The target is an oxygenase MpaB family protein from Catalimonadaceae.

Target sequence: MSKLKFYDNAFLDAMRQQTDPLADQAIADLMQNKQLSQYREIIQALTTNSYELPKGLPDSVVHFFESTRKLPTWADETLIRQGQQFFEKNISDLLLMLALLSLPYDYASAKGVQVLYLSKRLRHNPAKRLAETGQYLLDVGEKNGFSPQGKAICSAQKVRLTHAAVRYHILRGEEWDETWGSPVNQEDMAGTNLSMSLLPIRGMRKIGITVSQEEANSYVHLWNVASFIMGVDERLLPDNSKEAFWLTRQIAKRQHSSSEAGRALTQSLLTVIPTNKNFDGQGLATRYMRFLLGDETADILALPSTSIPDQWLTAPLKGFSQLRQWMGSRAQQYYDTRQRLMRQIKQTQAQPFAVPSSLKT

Starting minibinder: DDDDLDDFISFLDELGMDNFGVSSSDFDDFDIDDDDDWEKLFRKMKKNASDEDLEKLQDYLWDAAMNGYGDDSDRAFDILIEVLRE

Modelled complex:
Amino acid sequence: MSKLKFYDNAFLDAMRQQTDPLADQAIADLMQNKQLSQYREIIQALTTNSYELPKGLPDSVVHFFESTRKLPTWADETLIRQGQQFFEKNISDLLLMLALLSLPYDYASAKGVQVLYLSKRLRHNPAKRLAETGQYLLDVGEKNGFSPQGKAICSAQKVRLTHAAVRYHILRGEEWDETWGSPVNQEDMAGTNLSMSLLPIRGMRKIGITVSQEEANSYVHLWNVASFIMGVDERLLPDNSKEAFWLTRQIAKRQHSSSEAGRALTQSLLTVIPTNKNFDGQGLATRYMRFLLGDETADILALPSTSIPDQWLTAPLKGFSQLRQWMGSRAQQYYDTRQRLMRQIKQTQAQPFAVPSSLKT
Amino acid sequence: DDDDLDDFISFLDELGMDNFGVSSSDFDDFDIDDDDDWEKLFRKMKKNASDEDLEKLQDYLWDAAMNGYGDDSDRAFDILIEVLRE
């Protein structure tokens, strides 16, 4: 068992100083031209995996896209298909786990969360940010997402380039603390991958939904393929759920602690869940956040203690059904849930992969 | 919690507590919330158990944490792994 020993503090400390030279060089060369229009042209051209780039781009930009377009050699088409079938079957629950588990868990990373906190868009428009993250999940999880007509590859490349743009901007400002490591470093990217893959599976099991080991392994594999294209170091992409869990625990032990940024982003996220006389979705969501995260992580985020016994919270289908209806019923067809998400993106005027206003020259 | 500890003890009984170098008396004053109790227990097991039985222990705690409902399973797994890394 080499990977358990491999995830030691010295290795992960080094990973906090490693980012993405290929994407960083591409962004640096685009920014030398100081032309937002070239960035916008690239984003607009990336409509499917079979995209054609605009003419006149710097060689480093062309090299970035050509170098990152292929799946890794270890990608298994059967596991990818099975992972996407799992996504289709469980889209409502997976989107709910994104909001109640994956995102708050990431916000508990005191150093990494500073990237998100410094983005004023994320602090002021949580519905838009949730919709943008949901669009990425959809692009990865859609059937045939890695085919030429799919979007999984080009969307991962867009995110990778966006991360590099964020790094470029932050490092030219004065608000980044170098003791945090590099912005959007390899350890933090690995943590985000695991929060999208392993944590939803754990959350679904915690509320009593059966997820087989085959389904879990296929979903972890799917996200590893997407994260490889996003530039995550292969040594941080565990081959199985046990190693994935170990890495998840190592990162949490190292990075989870209280921060103003983590608490603020968590409260901001809660505001997107509806409340009215007949449905206090925010109160219910807060209770399920604590249950799914566990008390230690929930305390880091300053979530209120719940008076509801854990046994009541673990009878999930009745108590959870109102939150599930907000995200779409498990009984709904994949198409209906997808269309609901696409309408939310349009209604919030979300611009997936757009450069935030605070990052524009 | 008490049900999770009883399940763990039953797991050890099935594999043979002697194989881990422990007995039922090791649990008489065991506090599931005390990290020092977990560490002491796992160090005793590491000293006495085969690599195969330690793998089974690791797999049990991993499975409990992946299907568990509380922080106790995560802490026990974390402590075991720290002991095994020494």
């Amino acid at each position: 068992m080499s990977k358990l020993k491999f995830y030691d503090n010295a290795f992960l400390d080094a990973m906090r100083q490693q980012t993405d030279p290929l994407a960083d060089q591409a962004i640096a060369d685009l920014m030398q031209n100081k032309q937002l229009s070239q960035y916008r042209e690239i984003i607009q051209a990336l409509t499917t995996n079979s995209y054609e780039l605009p003419k006149g781009l710097p060689d480093s930009v062309v090299h970035f896209f050509e170098s990152t377009r292929k799946l890794p050699t270890w990608a298994d088409e059967t596991l990818i298909r099975q992972g996407q079938q799992f996504f289709e079957k469980n889209i409502s629950d997976l989107l709910l786990m994104l909001a109640l588990l994956s995102l708050p868990y990431d916000y508990a990373s005191a150093k990494g969360v500073q990237v998100l906190y410094l983005s004023k868009r994320l602090r002021h428009n949580p519905a838009k940010r949730l919709a943008e993250t949901g669009q990425y999940l959809l692009d990865v999880g859609e059937k045939n997402g890695f085919s030429p007509q799919g979007k999984a590859i080009c969307s991962a490349q867009k995110v990778r380039l966006t991360h590099a743009a964020v790094r470029y901007h932050i490092l030219r400002g004065e608000e980044w603390d170098e003791t945090w490591g590099s912005p959007v470093n390899q350890e933090d990217m690995a943590g985000t991958n695991l929060s999208m893959s392993l944590l939803p599976i754990r959350g679904m099991r915690k509320i009593g939904i059966t997820v087989s080991q085959e389904e879990a392994n296929s979903y972890v594999h799917l996200w590893n393929v997407a994260s490889f294209i996003m530039g995550v170091d292969e040594r941080l992409l565990p081959d199985n759920s046990k190693e994935a869990f170990w890495l998840t625990r190592q990162i949490a032990k190292r990075q989870h602690s209280s921060s103003e940024a983590g608490r603020a982003l968590t409260q901001s996220l809660l505001t997107v869940i509806p409340t009215n006389k007949n449905f206090d979705g925010q109160g219910l969501a807060t209770r399920y956040m604590r249950f799914l995260l566990g008390d230690e992580t929930a305390d880091i985020l300053a979530l209120p203690s719940t008076s509801i016994p854990d046994q009541w919270l673990t009878a999930p289908l009745k108590g959870f059904s109102q939150l599930r209806q907000w995200m779409g019923s498990r009984a709904q067809q994949y198409y209906d849930t997808r269309q609901r998400l696409m309408r939310q993106i349009k209604q919030t005027q979300a611009q997936p992969f757009a450069v935030p206003s605070s990052l524009k020259t | 919690d008490d049900d999770d500890l009883d399940d763990f003890i039953s797991f050890l009984d099935e594999l043979g507590m002697d194989n881990f170098g422990v007995s039922s008396s090791d649990f008489d004053d065991f506090d599931i919330d005390d990290d020092d109790d977990w560490e002491k227990l796992f160090r005793k097991m590491k000293k006495n158990a085969s690599d195969e039985d330690l793998e089974k222990l690791q797999d049990y705690l991993w499975d409990a944490a992946m299907n568990g409902y509380g922080d106790d399973s995560d802490r026990a797994f974390d402590i075991l792994i720290e002991v095994l890394r020494e």

All structures and binding effects described here are computed predictions, not measurements.

## Mutant 1: W62E

Binder W62, on helix 3, rests against target Q213, S241, K242 and F245. The predicted binding call for W62E is a loss. The mutant has no reliable pose, but a plausible reason is that glutamate cannot replace the broad aromatic surface lying against the target.

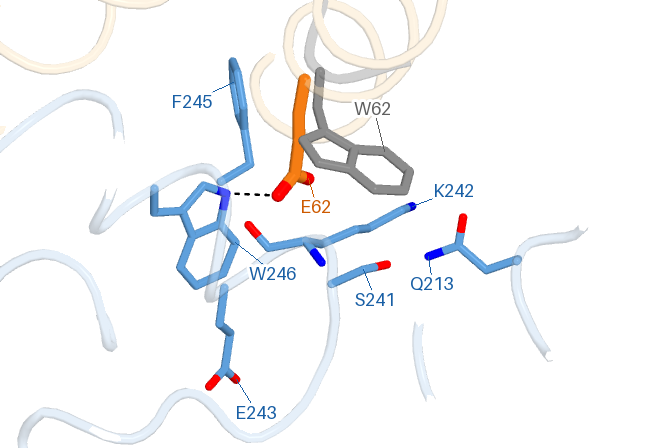
Binder mutation W62E near target Q213, S241, K242 and F245, with the old side chain gray, the new one orange and target residues blue. In every panel, a dashed line is a polar contact in that particular model; the text follows the consensus of the predictions, so the two can differ.

## Mutant 2: M66I and I81Y

Binder M66, on helix 3, touches target L198, R202 and F245, while I81, on helix 4, touches target L4 and W246. Relative to the running best, still the starting design, M66I with I81Y is likely very detrimental to binding. The complex cannot be modelled with confidence. Branched isoleucine may fit less well than flexible methionine, tyrosine may be too bulky, or both.

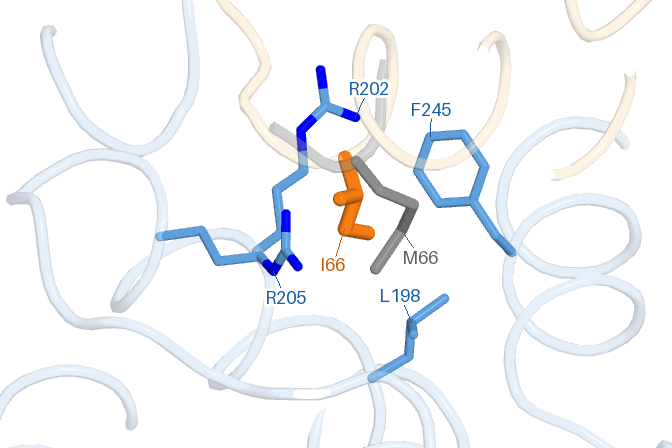
Binder mutation M66I with target L198, R202, R205 and F245.

## Mutant 3: G68E

Binder G68, in the loop between helices 3 and 4, only grazes target K206. The G68E mutant's binding is predicted to be weaker than that of the running best. No dependable pose emerges to explain this, though the turn may need glycine's backbone freedom.

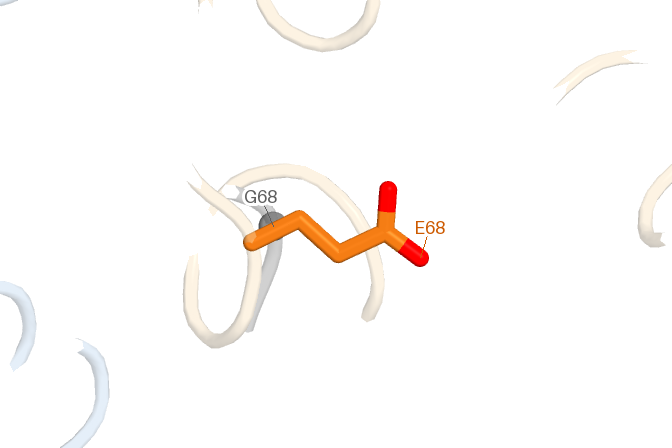
Binder mutation G68E, with no target residue near enough to draw.

## Mutant 4: W62Y and I81N

Binder W62 lies against target Q213, S241, K242 and F245, and I81 against target L4 and W246. Carrying W62Y and I81N, the binder is predicted to outperform the running best by a wide margin, so both mutations are kept.

Y62 retains the packing against target S241, K242 and F245, gives up Q213, and adds a hydrogen bond to S241. N81 still touches target L4 and W246. Elsewhere, binder D51 and L84 now reach target M1, and Q58 reaches target L4. The hydrogen bond and the closer fit to the target's N-terminus may both help, but neither mutation can take the credit alone.

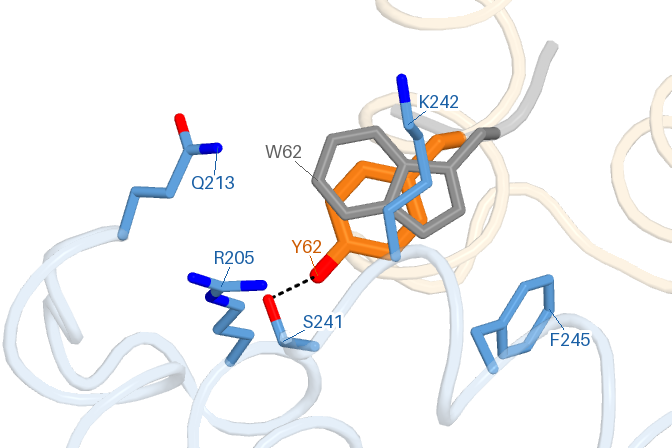
Binder mutation W62Y with target R205, Q213, S241, K242 and F245.

## Mutant 5: D51E and A65Y

On helix 3, binder D51 touches target M1, while A65 sits against target F245 and hydrogen-bonds through its backbone to target R202. With D51E and A65Y, predicted affinity drops sharply relative to the running best. There is no trustworthy pose to inspect. Tyrosine could be overfilling a space suited to alanine, although D51E may contribute.

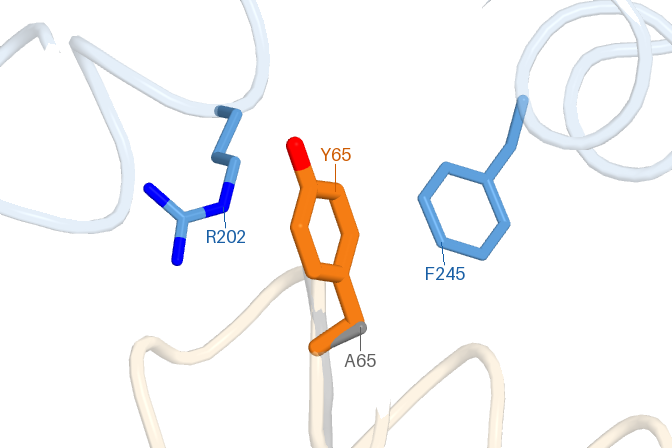
Binder mutation A65Y with target R202 and F245.

## Mutant 6: N81D and R85E

On helix 4, binder N81 contacts target L4 and W246, and R85 contacts target F6 and W246. The computed binding call for N81D with R85E is a loss.

D81 forms a hydrogen bond to target Q250 and a salt bridge with target K253, and binder M66 and D71 also gain contacts. However, E85 has no lasting partner, and binder Q58 lets go of target L4 and K242. The binder seems to shift, with its new polar contacts failing to repay the lost packing.

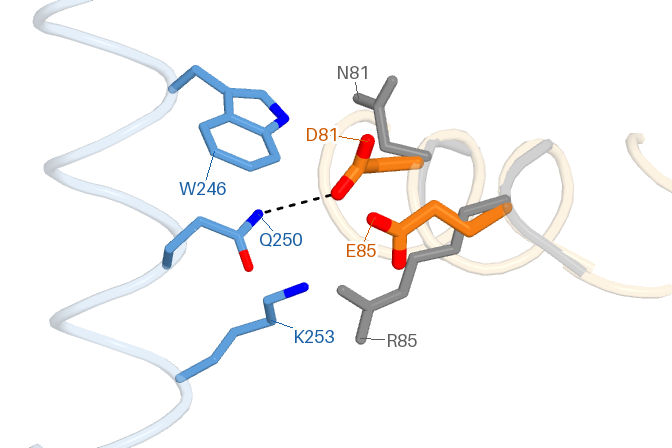
Binder mutations N81D and R85E with target W246, Q250 and K253, the old binder overlaid on the new pose.

## Mutant 7: M66S and D74Q

Binder M66 nestles among target L198, I201, R202 and F245, and D74, on helix 4, forms salt bridges with target R202 and R249. M66S with D74Q is likely to be strongly detrimental to binding relative to the running best. The binder's placement becomes uncertain. Serine removes most of a hydrophobic side chain and glutamine removes the charge facing the arginines, so either could be responsible.

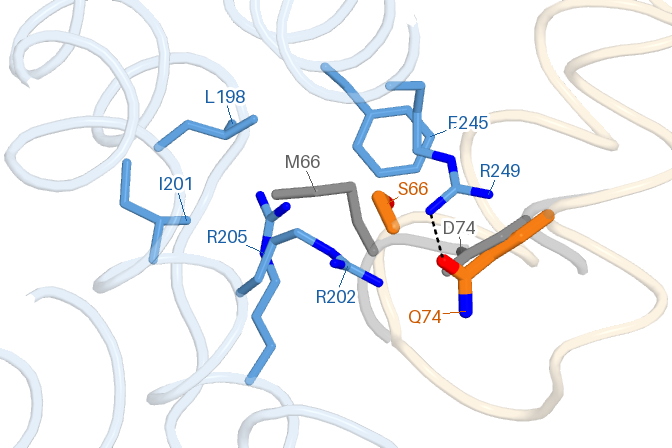
Binder mutations M66S and D74Q with target L198, I201, R202, F245 and R249.

## Mutant 8: D33N and R85Q

Binder D33 is a loop residue with no persistent target contact, while R85 leans on target F6 and W246. For D33N with R85Q, modelled binding is stronger than that of the running best, and both mutations carry forward.

Q85 keeps that packing and adds hydrogen bonds to the backbone of target L4 and K5, although binder D51 and L84 lose touch with target M1. N33 still has no partner. Glutamine's amide suits exposed backbone, making R85Q the likelier cause, though it is not tested alone.

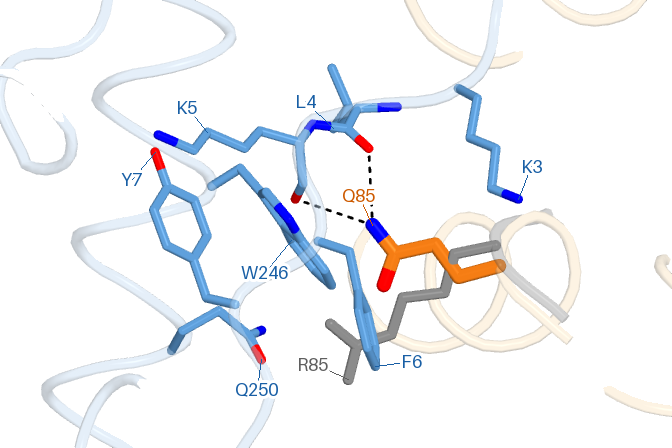
Binder mutation R85Q with target L4, K5, F6 and W246.

## Mutant 9: E55P and Y62F

Binder E55, on helix 3, touches target M1 and S2 and hydrogen-bonds to the M1 backbone. Y62 hydrogen-bonds to target S241 alongside its ring packing. With E55P and Y62F, the binder is expected to underperform the running best.

F62 preserves the packing and P55 touches only target S2, so neither hydrogen bond survives. That may explain the loss, and proline may also disturb the helix.

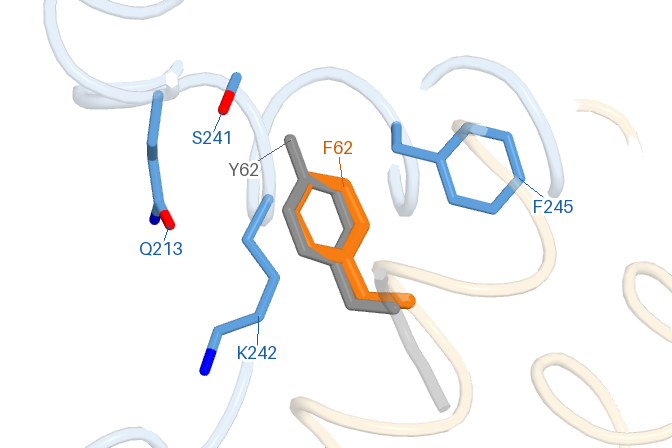
Binder mutation Y62F with target Q213, S241, K242 and F245.

## Mutant 10: N67D

Binder N67, at the end of helix 3, just brushes target R205. With N67D, predicted affinity increases, making this the new running best.

D67 forms a salt bridge with target R205. Binder D63 now pairs with the same arginine, and M66 packs against it. Aspartate adds charge with little change in shape, and appears to hold R205 where its neighbors can also reach it.

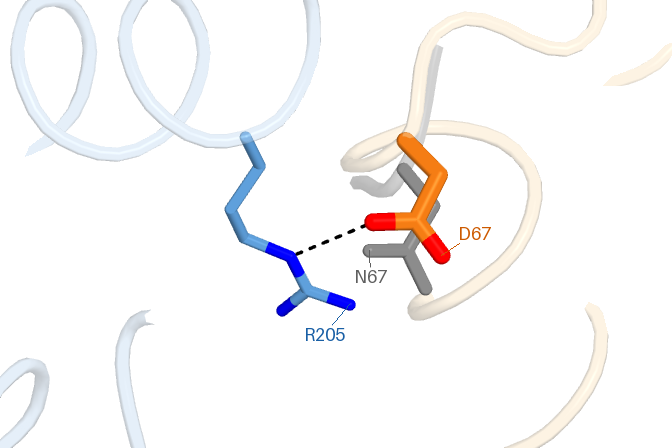
Binder mutation N67D with target R205.

## Mutant 11: Q58F and Y62F

Binder Q58, on helix 3, touches target L4 and K242 and hydrogen-bonds to K242 and the S2 backbone. Y62 hydrogen-bonds to target S241. The predicted binding call for Q58F with Y62F is a large loss. No convincing pose is found, but phenylalanine side chains cannot make those hydrogen bonds. Both Y62F mutants fare worse, which hints that the hydroxyl matters without isolating it.

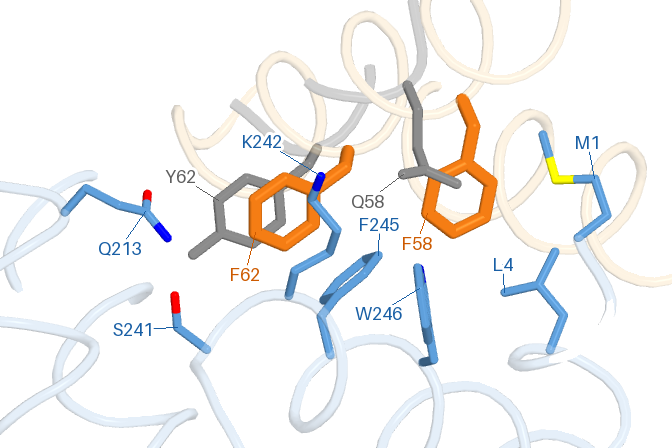
Binder mutations Q58F and Y62F with target L4, S241, K242 and F245.

## Mutant 12: D67K and D74W

Binder D67 pairs with target R205, and D74 with target R202 and R249. Relative to the running best, D67K with D74W is likely to harm binding severely.

K67 finds no stable partner, and binder D63 also loses target R205. W74 lies against target R202, F245 and R249, while binder D71 and S73 gain hydrogen bonds. These contacts apparently cannot replace the salt bridges on such an arginine-rich surface.

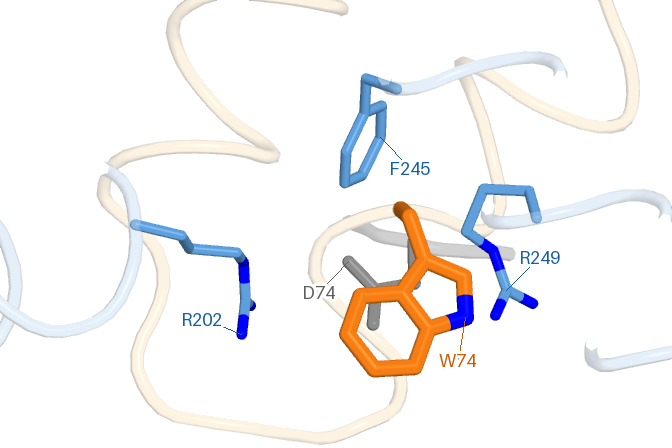
Binder mutation D74W with target R202, F245 and R249.

## Mutant 13: D72H and S73A

Binder D72 and S73, early in helix 4, make no sustained contact with the target. Binding of the D72H and S73A mutant is computed to be stronger than that of the running best, so both are kept. Neither new residue engages the target, leaving the gain unexplained by contacts. Alanine's preference for helices is one possibility.

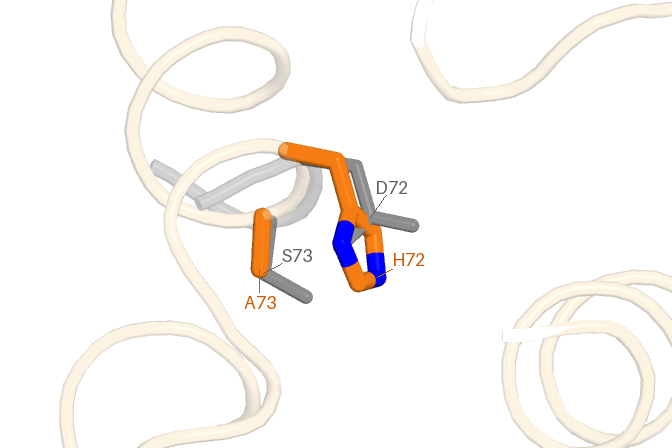
Binder mutations D72H and S73A, with no target residue near enough to draw.

## Mutant 14: M66Y

Binder M66 is now surrounded by target L198, I201, R202, R205 and F245. Carrying M66Y, the binder is predicted to fall far short of the running best. Its pose is unresolved, but this time position 66 alone is responsible. A rigid ring probably cannot fit a site that methionine bends into.

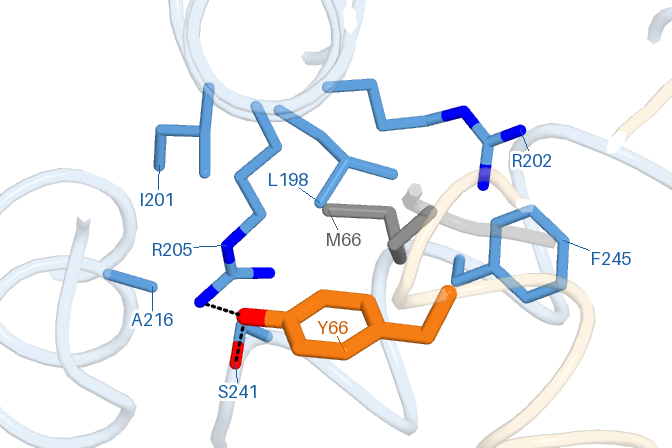
Binder mutation M66Y with target L198, I201, R202, R205 and F245.

## The final design

The overall best is mutant 13, which carries D33N, W62Y, N67D, D72H, S73A, I81N and R85Q. It is predicted to bind far better than the start, with a confidently modelled interface.

Final sequence: DDDDLDDFISFLDELGMDNFGVSSSDFDDFDINDDDDWEKLFRKMKKNASDEDLEKLQDYLYDAAMDGYGDHADRAFDILNEVLQE

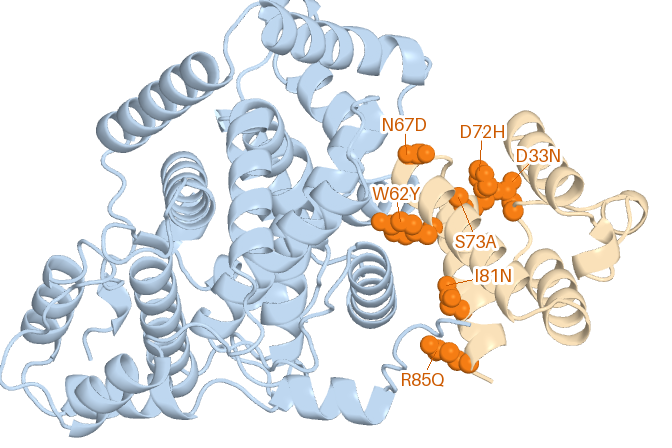
The whole final complex, with the target pale blue, the binder pale orange and side chains that differ from the start as orange spheres.

## What the predictions favor

The predictions favor close packing of binder helices 3 and 4 around target F245 and W246. The preferred core has tyrosine at 62, whose hydroxyl reaches target S241, and flexible methionine at 66, supported by small A65 and aromatic F77.

Around that core, they favor acidic side chains facing the target's basic ones: binder D63 and D67 at R205, D74 at R202 and R249, D78 at R249, D59 at K242 and E82 at K253. Among these, only D67 has its benefit isolated. Near the target's N-terminus, they favor neutral amides at binder 58, 81 and 85, with Q58 and Q85 combining packing and hydrogen bonds.

They argue against glutamate at binder 62 or 68 and tyrosine at 66. Paired mutations also suggest avoiding other replacements of M66, aromatic bulk at 58, 65 or 81, proline at 55, acids at 81 and 85 together, and loss of the negative charges at 67 and 74.